A leucine in one of the target's loops is the landmark of this site, flanked by a phenylalanine and a glycine, with a helical surface alongside. The target is a DUF4160 domain-containing protein from Sulfobacillus thermosulfidooxidans, and our binder is a nanobody. All the structures and binding effects here are computed estimates, which only experiments could confirm.

Here is the target: MPKIAEWGRIRIYMYYPPKEHPPCHIHIKGIGCEVSVDFLGNILKGISICFSTSEWKNVMNWINNHQKELQENCTRAQNHRNLNSIPYP

And here is the starting nanobody: QVQLVESGGGLVQAGDSLRLSCAASGRISDNYVMAWFRQAPGKEREFVAAIRWSSPTTYYADSVRGRFTISKDNAKNTVNLRMNSLKSEDTAIYYCAAMRFKPYGRSYNAGSYDYWGQGTQVTVSS

Co-folded model of the target and the binder:
């Protein structure tokens, strides 16, 4: 399961097909928490209240700041290529 | 300040296709989300589709997924909605909308959107 970013207690993953279908999305994991979101910030599965307010704001801003890298990784995942790590912040 | 103008609405038959266009005037920065909403008589405004201005990222309402395609042309400052396999329940006024990205905003929530067009009527006869 490819991890593409981490900071603090946050771990972010992008899965390969066939377990993942469009639209492109990521899985945000913490201690006992998992939420999947698309690159617009919409929650696809899970509940964001599982994370602290500051953790959630940081994840959302990170998604906004790394649109090119996230889209490149989604394309790479769909072509079964290794994913790039994305820096924090 | 962004101004949005929709065009391309009309009367069509069930099963037909139609393409809506939304022309934006003013600067659309990379952190914007553009969307289509629709409103049938007596109903609340309903989310249709959204696209990020800076990437090909899209999101669709379940009722239109697989039939409608949202797209953009950054050079022409336009957002389009191609509607295939139209049904009578697609009859509505279609609105173009825009919002700047917000950490707690949702692309499917009309209240998140800062700018709205005047709407264009789509009528699907059976």
């Amino acid at each position: 399961m490819p991890k593409i970013a981490e900071w603090g207690r946050i771990r972010i993953y992008m899965y390969y097909p066939p377990k993942e279908h469009p639209p492109c999305h990521i899985h945000i994991k913490g201690i006992g928490c998992e939420v999947s979101v698309d690159f617009l910030g919409n929650i696809l599965k899970g509940i964001s209240i599982c994370f602290s307010t500051s953790e959630w704001k940081n994840v959302m801003n990170w998604i906004n700041n790394h649109q090119k890298e996230l889209q490149e990784n989604c394309t790479r995942a769909q072509n079964h290529r290794n994913l790039n790590s994305i820096p924090y912040p | 300040q962004v101004q949005l103008v929709e065009s391309g609405g009309g009367l069509v038959q069930a099963g037909d296709s139609l393409r809506l266009s939304c022309a934006a005037s003013g600067r659309i920065s990379d952190n914007y989300v553009m969307a289509w909403f629709r409103q049938a008589p007596g109903k609340e405004r309903e989310f249709v589709a959204a696209i990020r201005w800076s990437s090909p990222t899209t999101y669709y309402a379940d009722s239109v997924r697989g039939r409608f395609t949202i797209s953009k042309d950054n050079a022409k400052n336009t957002v389009n909605l191609r509607m295939n396999s139209l049904k009578s329940e697609d009859t509505a006024i279609y609105y173009c909308a825009a919002m700047r990205f917000k950490p707690y905003g949702r692309s499917y929530n009309a209240g998140s959107y800062d700018y709205w067009g005047q709407g264009t009527q789509v009528t699907v006869s059976s």

Numbering runs sequentially along each chain, with no antibody scheme. That leucine is the target's L40, and the binder's V33, R52 and T57 rest against it. CDR2 also reaches the target's N64, Q67 and Q71, while CDR3 follows the helix from T53 to N64 and meets the loop at N42. This is our working design until a mutant beats it.

We begin with R52Y and Y59F in CDR2, and honestly, the mutant looks like a step backward in the prediction. R52 lies against the target's L40 and Q67 and hydrogen-bonds to N64, while Y59 only grazes the loop around L40. Tyrosine may be too rigid to reproduce arginine's bond, but the mutant has no reliable placement, and either replacement could be responsible.

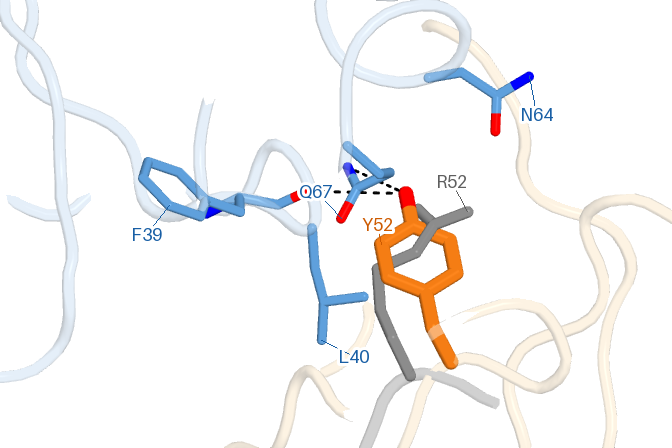
R52Y beside target F39, L40, N64 and Q67, with the old side chain gray, the new one orange and the target's residues blue. These views use one predicted model apiece and draw its polar contacts as dashes; only those that persist from model to model count as bonds in the text.

Carrying P56S, the binder is predicted to bind worse than the working design. This CDR2 proline leans on the target's Q71; where serine would sit is uncertain. Proline restrains the backbone, so losing it may loosen the loop.

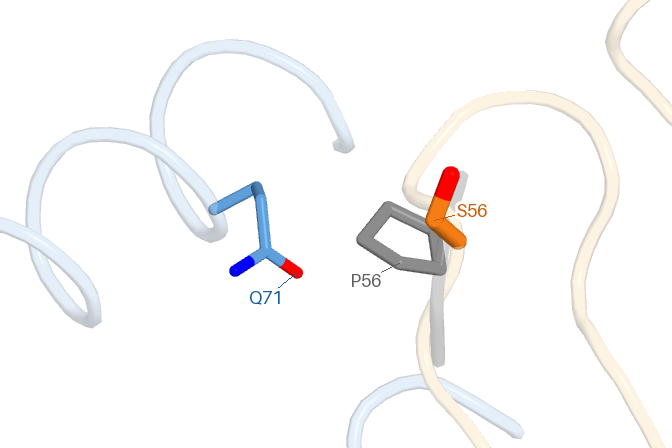
P56S next to the target's Q71.

Against the working design, the R52M and P103I mutant loses on predicted affinity. Methionine keeps a long side chain but cannot donate arginine's hydrogen bond to the target's N64. In CDR3, isoleucine replaces a proline resting on the target's K57. Neither new residue is placed with confidence, and we cannot separate their effects.

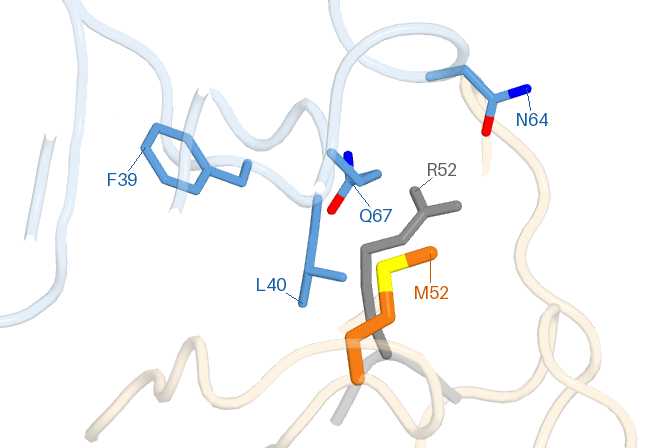
R52M among target F39, L40, N64 and Q67.

Pairing R52E with T57D looks like a step backward in computed binding. Both original residues touch the target's L40, and T57 also meets F39. The new contacts are unresolved, but burying two carboxylates beside these hydrophobic side chains would plausibly be costly.

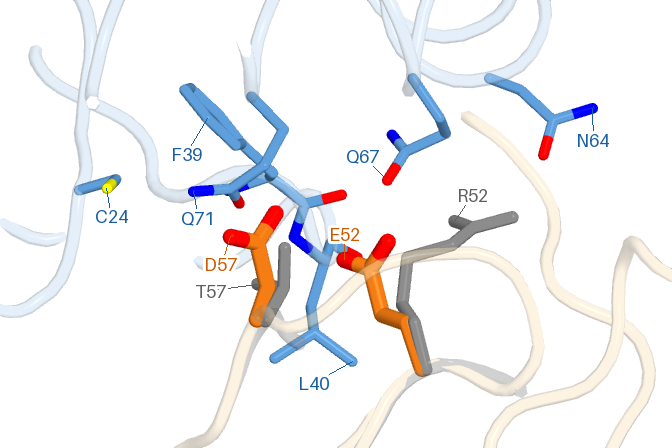
R52E and T57D laid onto the earlier pose, near target F39, L40, N64 and Q67.

With Y104N and Y108F in CDR3, the binder is expected to bind more weakly. Y104 lies against the target's T53 and W56 and hydrogen-bonds to the T53 backbone, while Y108 rests on the target's N42. Asparagine gives up ring and reach, and phenylalanine a hydroxyl. With no dependable structure, either loss might matter.

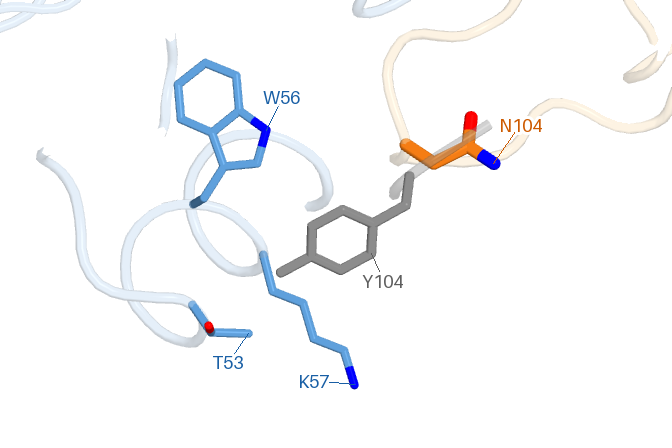
Y104N beside target T53, W56 and K57.

The P56L and S107Q mutant loses to the working design on modelled affinity. It gives up the proline facing the target's Q71 and a CDR3 serine that bonds to the target's N42 through both backbone and side chain. Glutamine may be too long for that arrangement, though no clear binding mode emerges to show it.

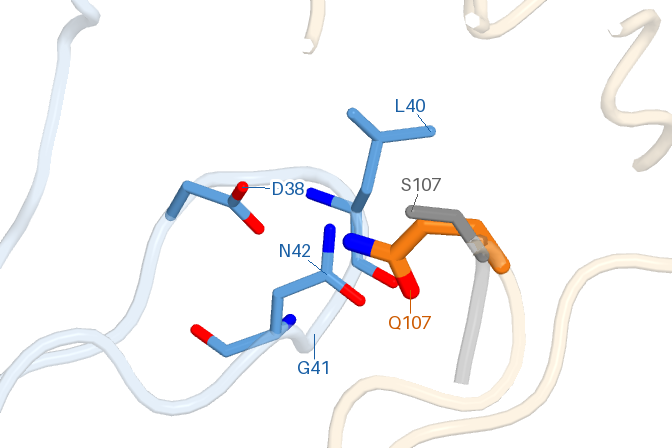
S107Q laid onto the earlier pose, near target D38, L40, G41 and N42.

Honestly, the R52F and F101V mutant looks like a setback in the prediction. Phenylalanine cannot make arginine's hydrogen bond to the target's N64, and valine is much smaller than the CDR3 ring that lies on the target's M60 and N64. Weakening both contacts with N64 could explain the loss, but the mutant's position is too doubtful to confirm that or to divide the blame.

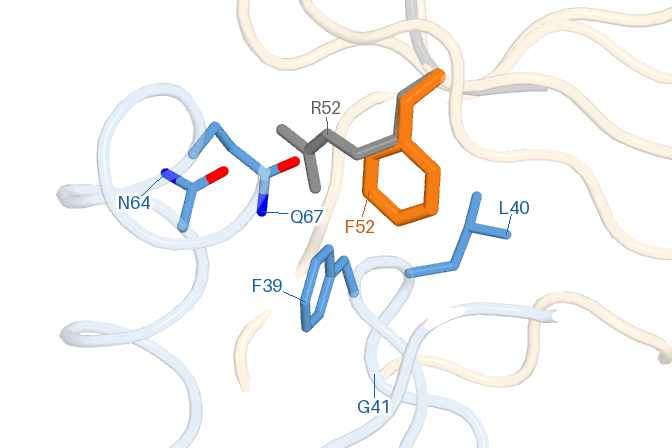
R52F laid onto the earlier pose, near target F39, L40, G41, N64 and Q67.

Now take Y59R with S107D: the binder is predicted to bind worse than the working design. Y59 skims the target's D38, L40, N42 and L44, and S107 bonds to N42. Arginine could in principle pair with D38, while aspartate might repel it, but the modelled complex is too uncertain to support either idea.

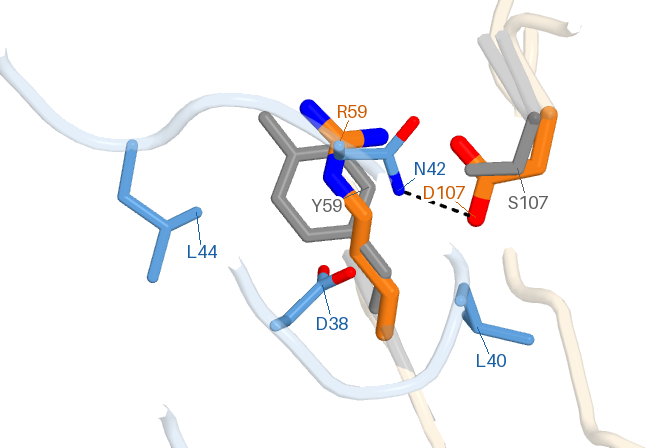
Y59R and S107D beside target D38, L40, N42 and L44.

Against the working design, S107L alone loses on computed affinity. Leucine's position is unsettled, but it has no hydroxyl to offer the target's N42. Together with the glutamine and aspartate mutants, this suggests that the spot suits a small, neutral hydrogen-bonding residue.

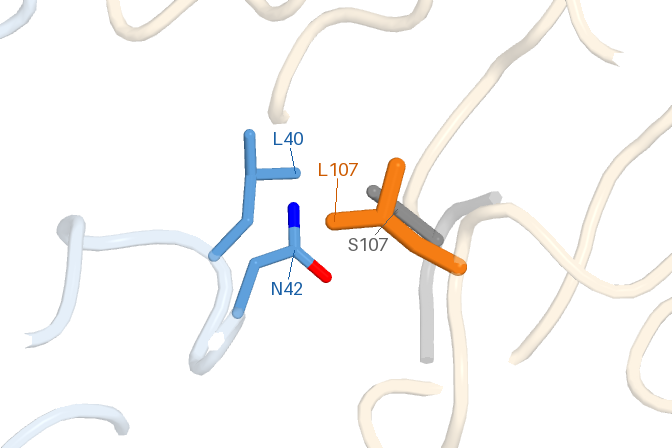
S107L laid onto the earlier pose, near target L40 and N42.

The N31V mutant looks like a move backward in predicted binding. This CDR1 asparagine only brushes the target's N64, and the mutant cannot be placed reliably. The contacts do not explain this loss.

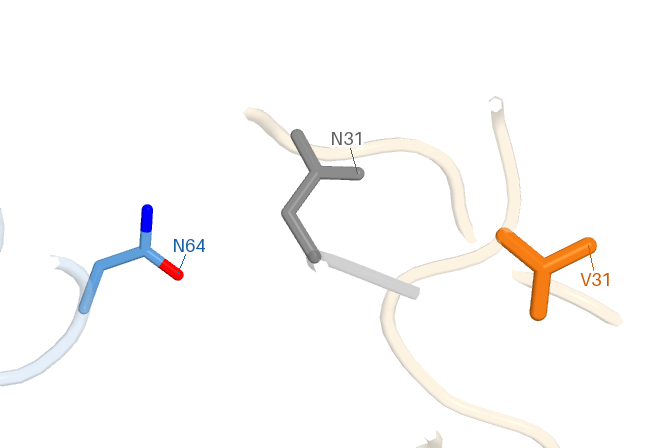
N31V laid onto the earlier pose, near the target's N64.

Carrying N31E and P103L, the binder is expected to bind less well than the working design. The mutant puts a charge near the target's N64 and removes the proline against the target's K57. No trustworthy new contacts tell us which matters.

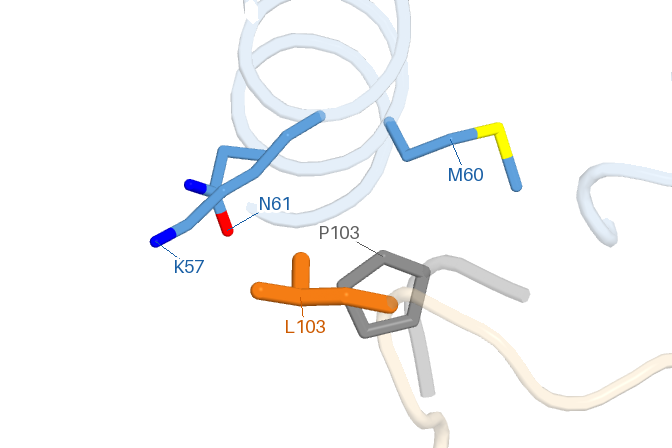
P103L beside target K57, M60 and N61.

The P103K mutant trails the working design on predicted affinity. Proline's neighbour is the target's K57, so repulsion between two lysines is a reasonable guess, although the new side chain's position remains in doubt.

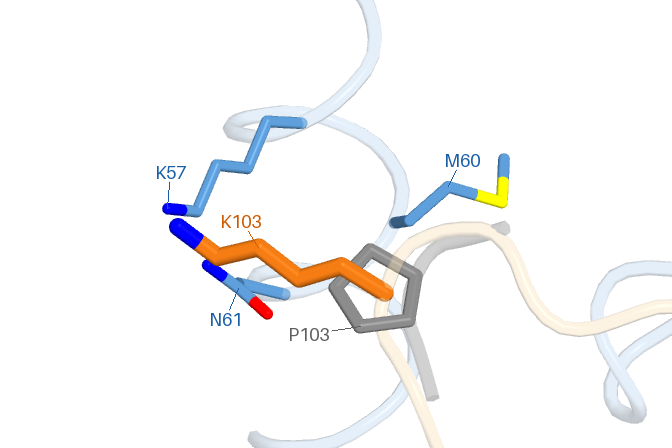
P103K laid onto the earlier pose, near target K57, M60 and N61.

The S55R mutant looks like a step backward in modelled binding. This CDR2 serine hydrogen-bonds to the target's Q67. Arginine finds no convincing arrangement, perhaps because it is too long for a bond made at such close range.

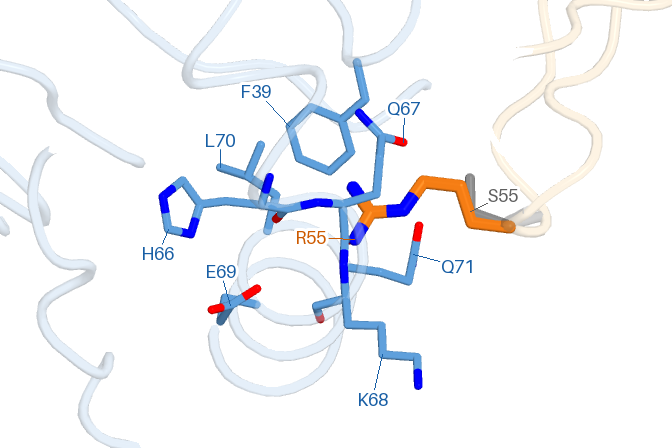
S55R laid onto the earlier pose, near target F39, Q67 and Q71.

With V33I and P103I, the binder is predicted to bind better than the working design. In CDR1, I33 keeps valine's contact with the target's L40. In CDR3, I103 still meets the target's K57 and now reaches M60. Elsewhere, the binder's R106 gains contact with the target's I43, while Y104 loses its bond to the target's T53 backbone. Extra hydrophobic packing may outweigh that loss, but neither replacement earns the credit alone, and P103I also appears in a losing mutant with R52M. Both isoleucines enter the working design.

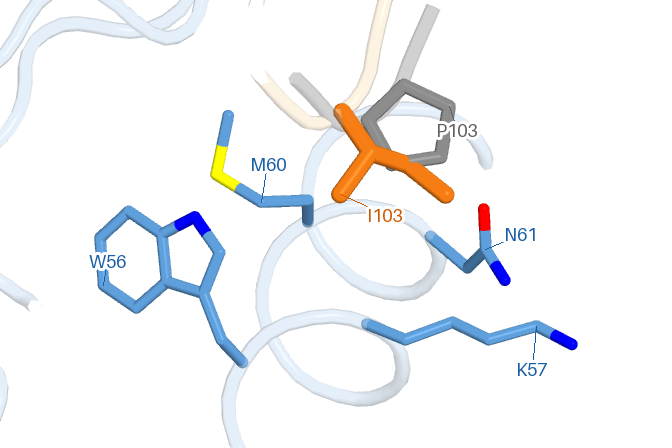
P103I beside target W56, K57, M60 and N61.

Against this new working design, the A50G and R52Y mutant falls far behind on predicted affinity. A50 makes only glancing contact with the target's L40, but glycine may loosen CDR2 just as the arginine that bonds to the target's N64 disappears. Without a credible complex, both remain suspects.

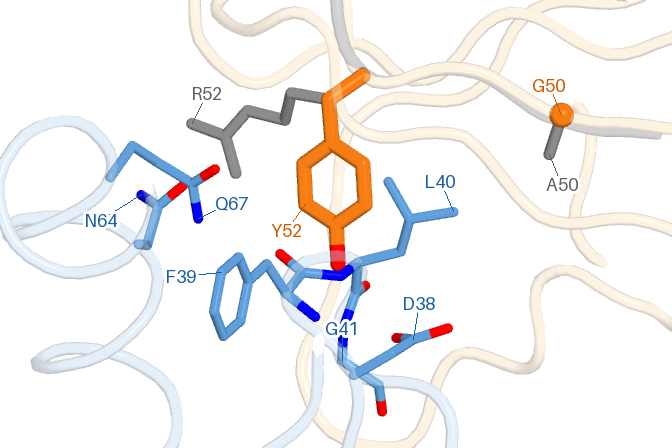
R52Y and A50G laid onto the earlier pose, near target L40, N64 and Q67.

Honestly, the T57L mutant looks like a large improvement in the prediction. Threonine touches the target's F39 and L40; leucine keeps F39 and trades L40 for C24 and Q71. A larger, nonpolar side chain seems to fill this space between loops and helix better. Other contacts shift too: the binder's Y59 settles against the target's D38 and L40, and Y108 hydrogen-bonds to D38, while R106 leaves the target's I43. This single replacement owns the gain, and we carry it forward.

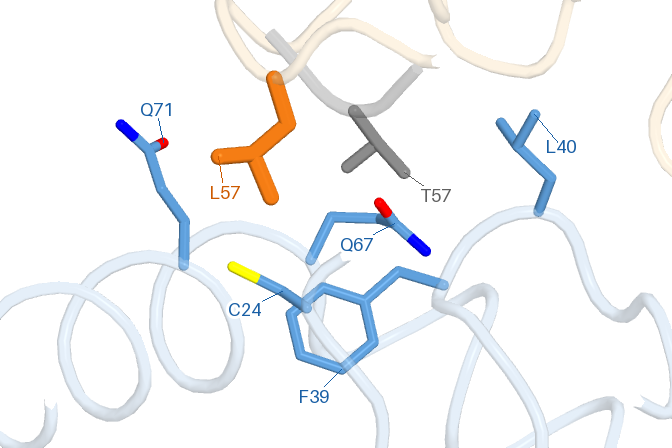
T57L among target C24, F39, L40, Q67 and Q71.

Carrying R52L, the binder is expected to bind far more weakly. In the working design, R52 bonds to both the backbone and the side chain of the target's N64 and lies along Q67. Leucine touches the target's L40 and Q67 but makes neither bond. Packing alone apparently cannot stand in for those bonds, which fits the losses of every other mutant lacking this arginine.

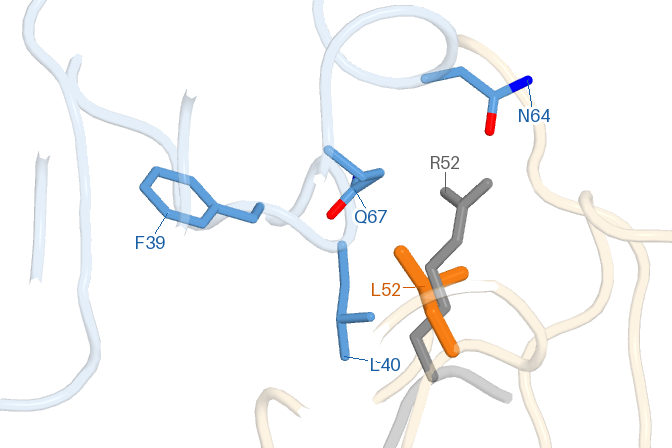
R52L beside target F39, L40, N64 and Q67.

Against the working design, the P56D and K102N mutant loses heavily on modelled affinity. P56 rests on the target's Q71, whereas K102 in CDR3 has no consistent partner. The earlier P56S result casts suspicion on losing the proline, but this mutant's geometry is unclear, and K102N may contribute.

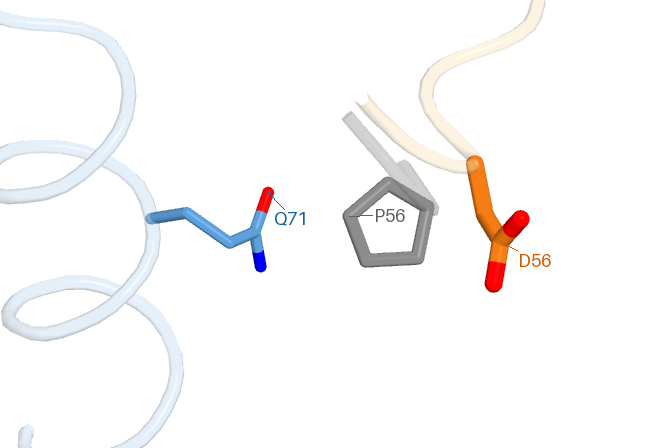
P56D next to the target's Q71.

The F101L and Y108M mutant looks like a large step backward in computed binding. In CDR3, F101 spans the target's L40, G41, M60 and N64, bridging loop and helix, and Y108 bonds to the target's D38 while resting on N42. The new contacts cannot be pinned down, but leucine probably covers less surface, and methionine lacks tyrosine's hydroxyl.

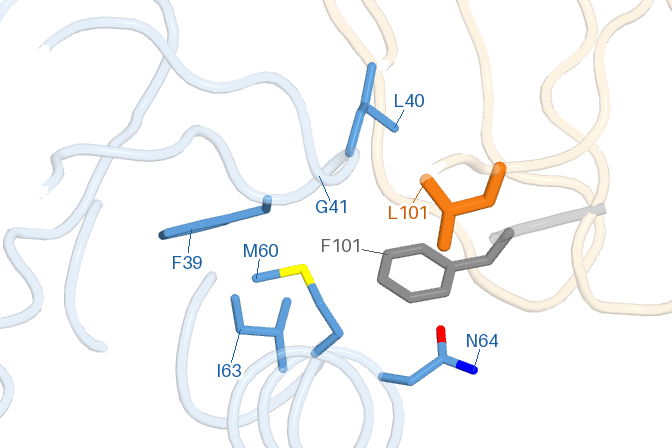
F101L among target L40, G41, M60 and N64.

So the best design carries V33I, T57L and P103I. It is predicted to bind far better than the start, with a confidently modelled interface.

Here is its sequence: QVQLVESGGGLVQAGDSLRLSCAASGRISDNYIMAWFRQAPGKEREFVAAIRWSSPLTYYADSVRGRFTISKDNAKNTVNLRMNSLKSEDTAIYYCAAMRFKIYGRSYNAGSYDYWGQGTQVTVSS

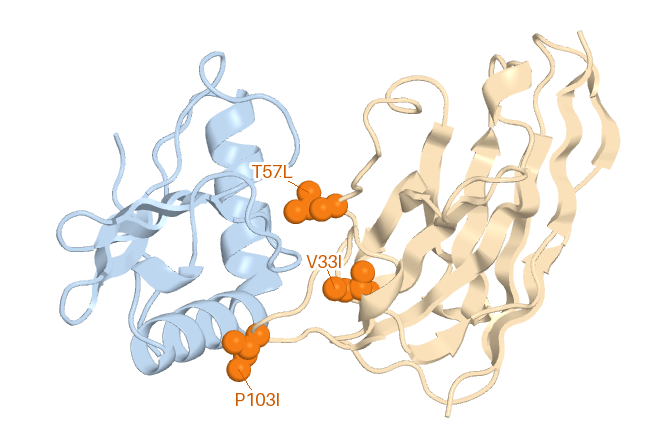
The final complex, with the target pale blue, the binder pale orange and the side chains changed by V33I, T57L and P103I as orange spheres.

What does this target want from a binder? The predictions favor hydrophobic cover for its L40, supplied by the binder's I33, Y59 and F101, and above all a leucine at binder position 57 against the target's C24, F39 and Q71. Along the helix, the favored design sets I103 against the target's K57 and M60, with a backbone bond to W56, and rests Y104 on that same tryptophan.

Around this packing, the predictions favor specific polar partners: arginine at binder position 52 for the target's N64, serine at 107 for its N42 and, less certainly, tyrosine at 108 for its D38. They also favor keeping the binder's P56. On the evidence of single replacements, they discourage leucine at 52 or 107, serine at 56, lysine at 103, arginine at 55 and valine at 31. In short, they favor enlarging nonpolar side chains where the target offers nonpolar surface, while preserving the hydrogen bonds to its two asparagines.